Study Questions: A Nanobody on the CdiI Immunity Protein

The surface in question is an acidic helix with a greasy stripe, running into a loop rich in aromatic side chains, with a second acidic loop close by. It belongs to the target, a CdiI immunity protein domain-containing protein from Pseudomonas, and the binder covering it is a nanobody. Every structure and binding outcome here is computed, not measured; plausible as they are, they remain predictions, and whether any design really binds is unknown.

Target sequence: MSARFPALFQFLAGYFHEDWSCDHESEDDVVRSFVAESSPERISQVKDELQVVLRSIQSEEELQVFLFEEIGCSYYYPYAWPSGKAWLEHILSML
Starting binder sequence: EVQLVESGGGLVQAGGSLRLSCVASGITLSGRLIAWYRQPPGNERDWVATILRRNTYYADSVKGRFTVSRDNAKNTLYLQMNSLEPEDTATYYCWDLKHRIWGQGTLVTVSS

Residue numbers run sequentially along each chain shown, not by an antibody scheme. On the target, the helix offers Glu61, Glu62, Gln64, Val65, Phe68 and Glu69; the aromatic stretch includes Tyr76 and Tyr79; the nearby acidic pair is Glu18 and Asp19. In the starting model, binder residues Leu33, Leu52 and Leu97 cover Phe68 and its neighbors, while Arg32, Arg53, Arg54 and Arg100 lie among the acidic residues. This starting design is the first current lead, and each mutant below is compared with the lead of its moment.

1. Problem: Does Tyr57Phe + Tyr58Gly, two swaps in the binder's CDR2, improve its predicted affinity for the target?
Solution: No, predicted affinity is steady, and the current lead stays. Tyr57 lies against the target's Tyr76 and Tyr79, and Phe57 does the same. Tyr58 only grazes Tyr79, as does Gly58. Probably the aromatic ring at 57 matters more than its hydroxyl, and residue 58 has little to lose.

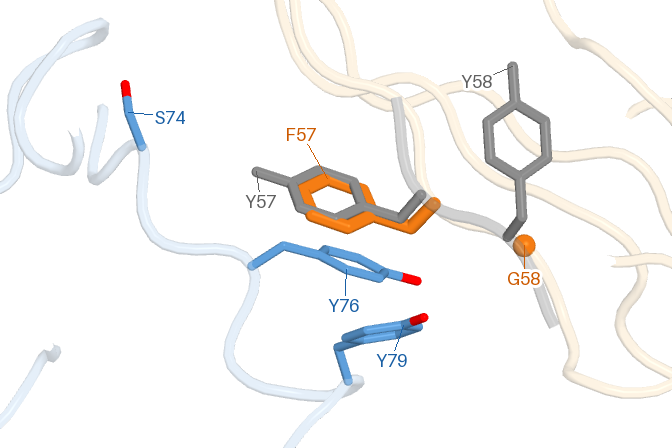
Close-up of Tyr57Phe + Tyr58Gly near target residues Ser74, Tyr76 and Tyr79, with the old side chains gray, the new ones orange and the target blue. Each close-up shows one of several predicted models, with close polar atoms joined by dashes; some don't hold up in repeat predictions, and the text doesn't count them.

2. Problem: Explain what Leu33Phe (CDR1) + Leu97Lys (CDR3) does to the predicted binding of the binder.
Solution: It impairs predicted binding severely, so the lead is unchanged. In the lead, Leu33 rests on the target's Phe68 and Tyr76 and its backbone hydrogen-bonds to Glu69, while Leu97 covers Gln64, Val65 and Phe68. The mutant's placement is too uncertain to read new contacts. Lys97 would set a charge against a largely greasy patch, a likely cost, but the two swaps can't be separated here.

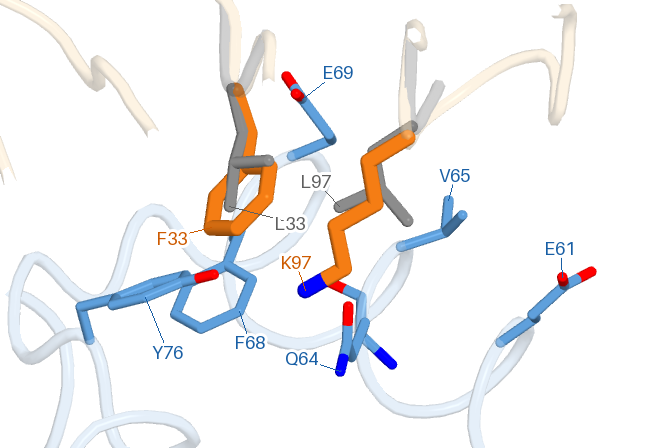
Close-up of Leu33Phe + Leu97Lys, laid onto the earlier design's pose, near target residues Gln64, Val65, Phe68, Glu69 and Tyr76.

3. Problem: You are tempted to drop Leu33Arg, a single CDR1 swap, from the panel. Would that mean missing a better binder?
Solution: No, drop it; predicted binding declines by a wide margin, and the lead holds. Leu33 is the greasy residue over the target's Phe68 and Tyr76. With Arg33 the model does not settle on a trustworthy arrangement. The likely reason is that a long, charged side chain is a poor replacement for a compact greasy one against these aromatic rings, even with Glu69 nearby.

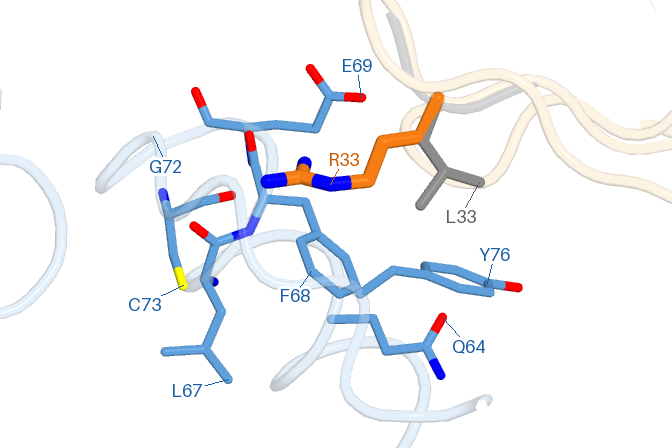
Close-up of Leu33Arg, laid onto the earlier design's pose, near target residues Phe68, Glu69 and Tyr76.

4. Problem: Is the predicted effect of Arg53Thr (CDR2) + Arg100Lys (CDR3) on affinity positive, negative, or null?
Solution: Negative, and strongly so; the lead stays. Arg53 touches the target's Glu18 and Gly72, and its side chain hydrogen-bonds to the backbone of Phe68 and Gly72 and to Ser74. Arg100 lies along Glu61 and Glu62. The mutant's own contacts can't be read with confidence. Thr53 is short and uncharged, so it probably can't replace what Arg53 does, but the share owed to Lys100 is unknown.

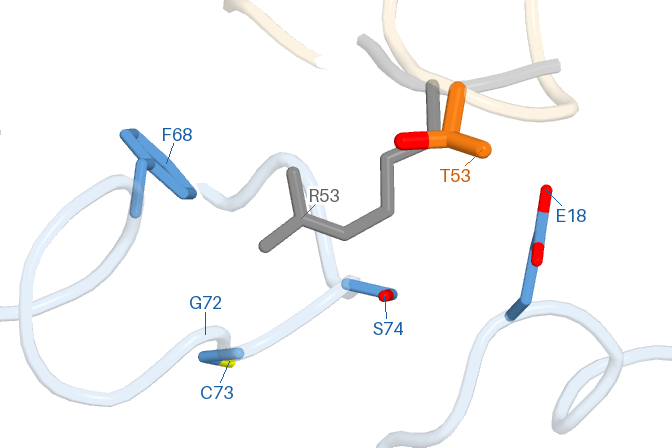
Close-up of Arg53Thr, laid onto the earlier design's pose, near target residues Glu18, Phe68, Gly72, Cys73 and Ser74.

5. Problem: Relative to the current lead, would Ile34Leu (CDR1) + Arg54Lys (CDR2) be expected to raise or lower binding to the target?
Solution: Raise it, most likely, and by a plain margin; this mutant becomes the current lead. Residue 34 has no lasting contact with the target before or after. Arg54 touches Glu18 and forms salt bridges with both Glu18 and Asp19; Lys54 still touches Glu18 but keeps only the salt bridge with Asp19. The contacts therefore don't explain the gain, and neither swap can be given the credit.

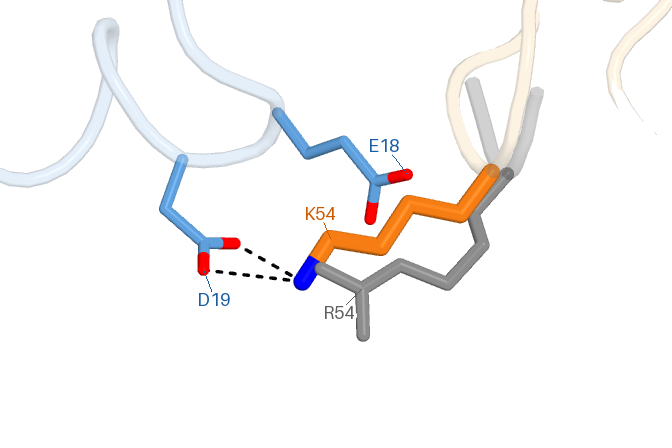
Close-up of Arg54Lys near target residues Glu18 and Asp19.

6. Problem: Plainly put, is Leu33Met (CDR1) + Leu97Lys (CDR3) bad news for predicted binding?
Solution: Yes, predicted binding suffers badly, and the lead from the previous mutant stays. Leu33 and Leu97 again give up their places over the target's Phe68, and no dependable new contacts emerge. Met33 is still greasy, so the charge of Lys97 beside Val65 and Phe68 is the likelier trouble, though this pair alone can't prove it.

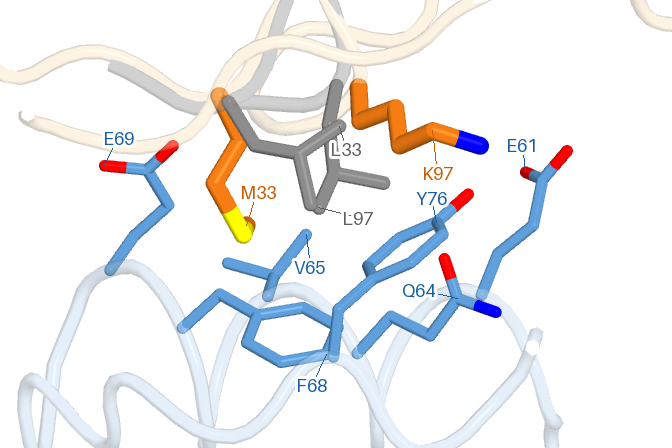
Close-up of Leu33Met + Leu97Lys, laid onto the earlier design's pose, near target residues Gln64, Val65, Phe68, Glu69 and Tyr76.

7. Problem: Would Tyr57Asn (CDR2) + Arg100Val (CDR3) improve the predicted affinity of this binder for the target?
Solution: No, predicted affinity drops steeply; the lead is kept. Tyr57 lies against the target's Tyr76 and Tyr79, and Arg100 against Glu61 and Glu62. The mutant's pose is too doubtful to show what takes their place. Asn57 loses the aromatic ring and Val100 loses the positive charge beside acidic residues; either loss could plausibly hurt, and the pair leaves them entangled.

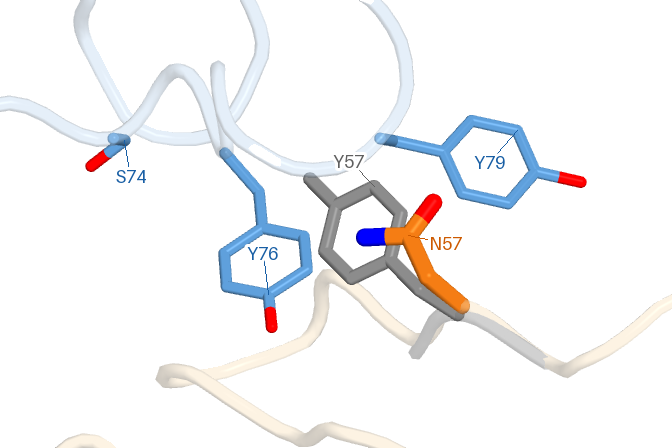
Close-up of Tyr57Asn, laid onto the earlier design's pose, near target residues Ser74, Tyr76 and Tyr79.

8. Problem: Explain what Leu33Asn, a lone CDR1 swap, does to the predicted binding of the binder.
Solution: It impairs predicted binding heavily, and the lead remains. Leu33 covers the target's Phe68 and Tyr76, with its backbone hydrogen-bonded to Glu69. The contacts of Asn33 can't be read reliably. Asn is polar where Leu is greasy, which probably suits these aromatic neighbors poorly, much as the charged Arg33 did.

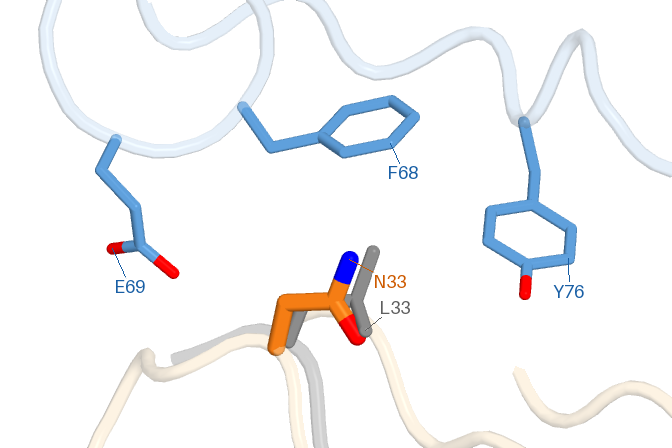
Close-up of Leu33Asn near target residues Phe68, Glu69 and Tyr76.

9. Problem: Suppose Arg32Lys, in CDR1, were dropped from the panel. Would that mean missing a better binder?
Solution: Yes, keep it; it is predicted to bind far better, and it becomes the current lead. Arg32 forms a salt bridge with the target's Glu69. Lys32 lies against Glu69 and its side chain hydrogen-bonds to that residue's backbone. Elsewhere, Trp47 now reaches Tyr76, Trp95 reaches Glu61 and Leu97 reaches Glu69, while Arg53 loses hydrogen bonds to the backbone of Phe68 and Cys73. A positive charge still suits acidic Glu69, but these mixed changes don't clearly account for so large a gain.

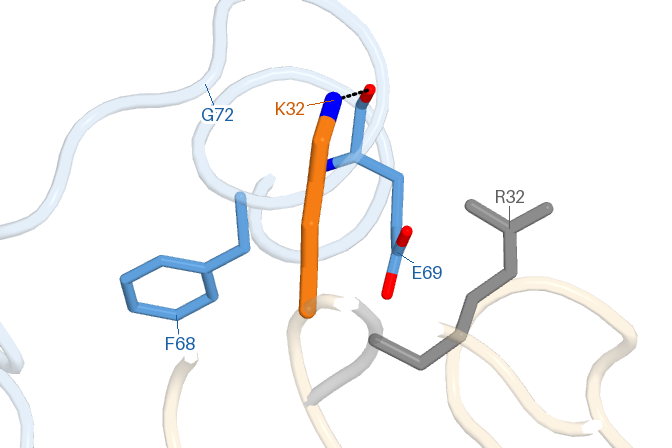
Close-up of Arg32Lys near target residues Phe68, Glu69 and Gly72.

10. Problem: Is the predicted effect of Leu97Ile, in CDR3, on affinity positive, negative, or null?
Solution: Negative, by a large margin; the Lys32 lead stays. Leu97 nestles among the target's Gln64, Val65, Phe68 and Glu69, and the model offers no reliable replacement contacts for Ile97. Ile is as greasy as Leu and the same size, so the shape of the side chain is probably what matters here.

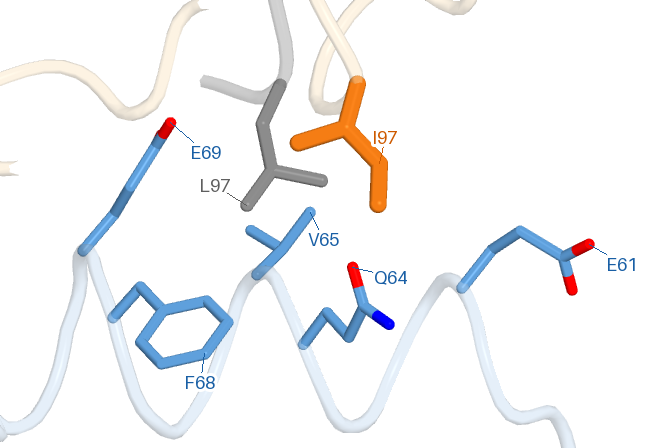
Close-up of Leu97Ile near target residues Glu61, Gln64, Val65, Phe68 and Glu69.

11. Problem: Relative to the current lead, would Leu52Val, in CDR2, be expected to raise or lower binding to the target?
Solution: Lower it, most likely, and by a lot; the lead is unchanged. Leu52 lies over the target's Phe68, Ser74 and Tyr76. Val52 yields no interface that can be trusted. Val is greasy too, but smaller, so it probably fills this spot less well.

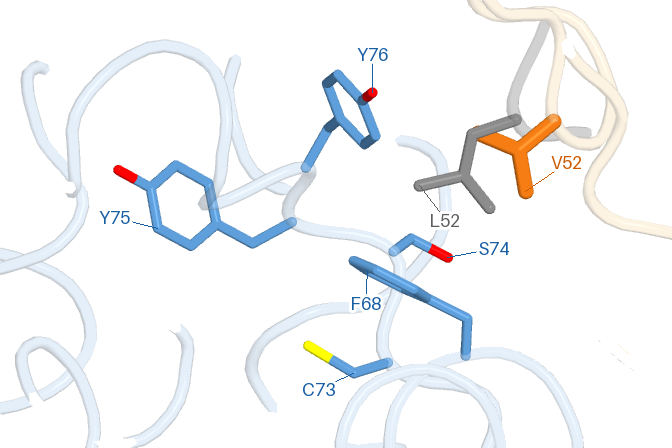
Close-up of Leu52Val, laid onto the earlier design's pose, near target residues Phe68, Cys73, Ser74, Tyr75 and Tyr76.

12. Problem: Is Lys54Asn, in CDR2, bad news for predicted binding?
Solution: No, it's neutral news: predicted binding is about the same, and the lead stays as it was. Lys54 touches the target's Glu18 and forms a salt bridge with Asp19. Asn54 gives up that salt bridge but still touches Glu18 and hydrogen-bonds to it. The new polar contact may offset the lost charge pairing.

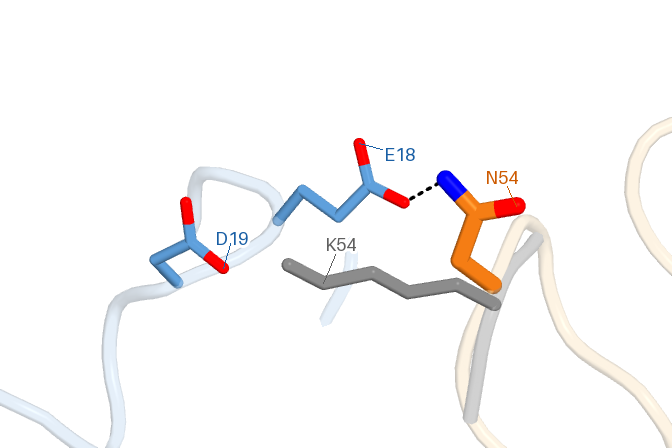
Close-up of Lys54Asn near target residues Glu18 and Asp19.

13. Problem: Does Leu52Tyr + Tyr57Phe, both in CDR2, improve the predicted affinity of the binder?
Solution: No, predicted affinity drops greatly, and the lead holds. Tyr52 stays on the target's Phe68 and Ser74, adds Cys73, and its side chain hydrogen-bonds to the backbone of Phe68 and Cys73, but it leaves Tyr76. Phe57 keeps Tyr57's contacts with Tyr76 and Tyr79. Meanwhile Lys32 and Leu33 lose their hydrogen bonds to Glu69, and Trp47 loses Tyr76. The bulkier Tyr52 may disturb its surroundings; Tyr57Phe looked harmless in an earlier pair, though that doesn't settle its part here.

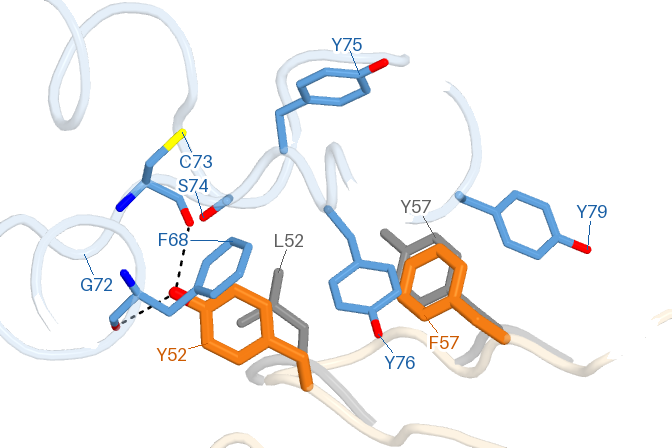
Close-up of Leu52Tyr + Tyr57Phe near target residues Phe68, Cys73, Ser74, Tyr76 and Tyr79.

14. Problem: Explain what Leu97Val, in CDR3, does to the predicted binding of the binder.
Solution: It impairs predicted binding severely, so the lead stays. Leu97 touches the target's Gln64, Val65, Phe68 and Glu69; where Val97 would sit is unclear. Val is greasy but smaller. Together with the result for Ile97, this suggests that greasiness alone is not enough at this position.

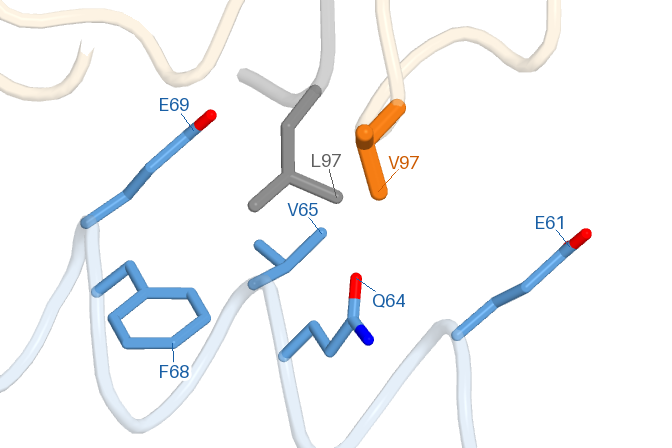
Close-up of Leu97Val near target residues Glu61, Gln64, Val65, Phe68 and Glu69.

15. Problem: If Leu52Val + Arg53Lys, both in CDR2, were left out of the panel, would a better binder be missed?
Solution: No, drop it; predicted binding declines sharply, and the lead remains. Leu52 covers the target's Phe68, Ser74 and Tyr76, while Arg53 touches Glu18 and hydrogen-bonds through its side chain to the backbone of Gly72. The mutant's contacts are not dependable. Leu52Val alone was already predicted to be far worse, so the smaller Val52 could explain this result, and the effect of Lys53 stays hidden.

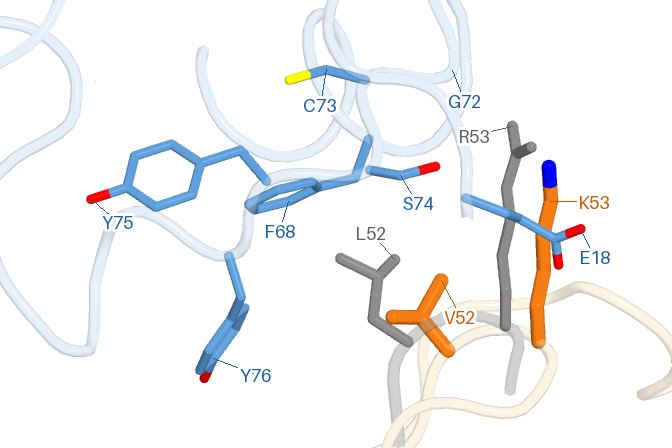
Close-up of Leu52Val + Arg53Lys, laid onto the earlier design's pose, near target residues Glu18, Phe68, Gly72, Ser74 and Tyr76.

16. Problem: Is the predicted effect of Lys32Gln (CDR1) + Leu97Phe (CDR3) on affinity positive, negative, or null?
Solution: Negative, and markedly so; the lead is kept. Lys32 lies against the target's Glu69 and hydrogen-bonds to its backbone, while Leu97 covers Gln64, Val65, Phe68 and Glu69. No new contacts can be stated with confidence. Gln32 lacks the positive charge that suits Glu69, and Phe97 is bulkier than Leu; either may contribute, and nothing here separates them.

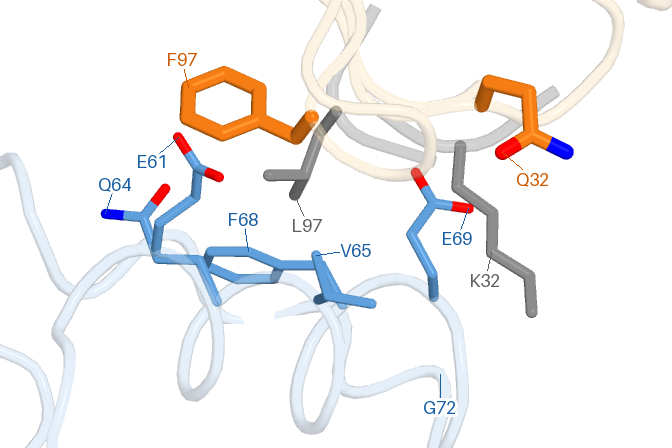
Close-up of Lys32Gln + Leu97Phe, laid onto the earlier design's pose, near target residues Gln64, Val65, Phe68 and Glu69.

17. Problem: Relative to the current lead, would Arg100Ser, in CDR3, be expected to raise or lower binding to the target?
Solution: Lower it, most likely, and by a large margin; the lead stays. Arg100 lies against the target's Glu61 and Val65. Ser100 hydrogen-bonds to Glu61 but no longer reaches Val65, and Trp47 and Trp95 lose their contacts with Tyr76 and Glu61. Ser is short and uncharged, so one hydrogen bond probably doesn't make up for a long, positive side chain beside acidic Glu61.

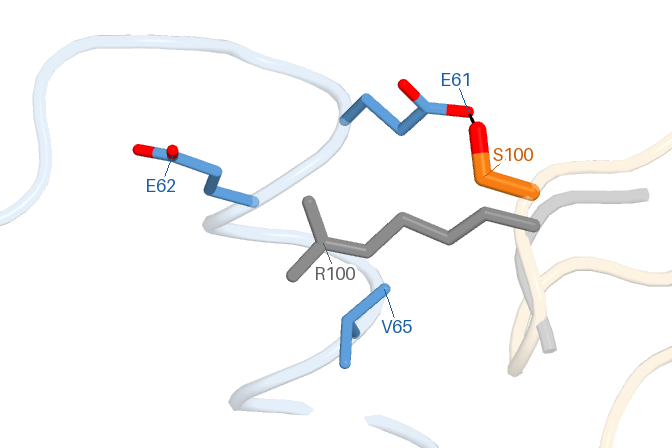
Close-up of Arg100Ser near target residues Glu61, Glu62 and Val65.

18. Problem: Is Trp95Leu, in CDR3, bad news for predicted binding?
Solution: Yes, predicted binding suffers heavily, and the lead is retained. Trp95 lies against the target's Glu61, and the model can't place Leu95 convincingly. Leu is smaller and lacks the aromatic ring, which probably matters, though a single contact with Glu61 hardly explains so large a loss.

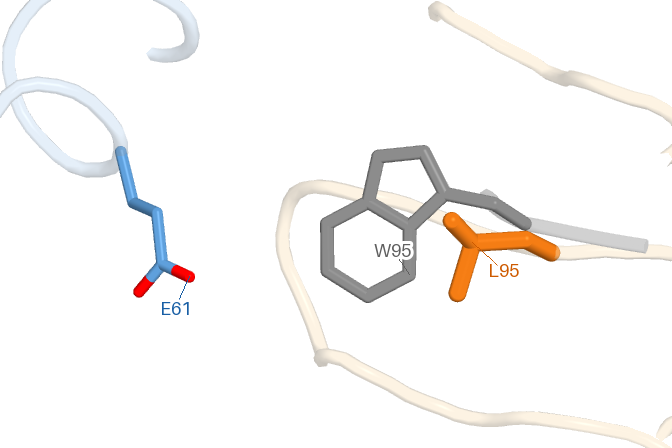
Close-up of Trp95Leu near target residue Glu61.

The overall best is the mutant that brought in Arg32Lys on top of Ile34Leu + Arg54Lys. It is predicted to bind far better than the starting design, through a modelled interface that earns only moderate confidence.

Final binder sequence: EVQLVESGGGLVQAGGSLRLSCVASGITLSGKLLAWYRQPPGNERDWVATILRKNTYYADSVKGRFTVSRDNAKNTLYLQMNSLEPEDTATYYCWDLKHRIWGQGTLVTVSS

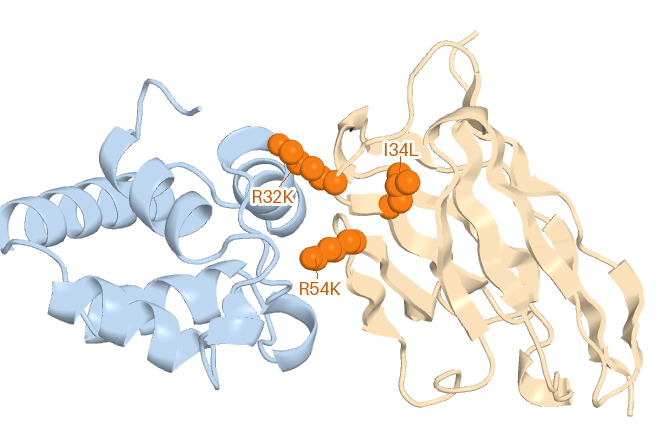
The whole final complex, with the target pale blue, the binder pale orange, and the side chains that differ from the start shown as orange spheres.

What does this target want from a binder? The predictions favor a greasy core set in a positively charged rim. Leu33, Leu52 and Leu97 carry the core, over the target's Phe68 and its neighbors. At 33, Arg and Asn each fail alone, so charged or polar residues are best avoided; Phe and Met were seen only beside Lys97. At 97, even Ile and Val fail alone, which favors Leu itself. At 52, Val fails alone, and Tyr fails in a pair.

Around the core, position 32 favors Lys over Arg beside Glu69. Position 100 favors a long, positive side chain near Glu61, since Ser fails alone; Lys and Val there were tried only in failing pairs. Trp95 also looks worth keeping. Position 57 seems to need an aromatic ring: Phe is tolerated in one pair, while the case against Asn rests on another. Position 54 is more forgiving, with Lys and Asn about level near Glu18 and Asp19. Arg53 makes useful-looking contacts, but its replacements came only alongside other swaps, so its importance remains a reasonable guess.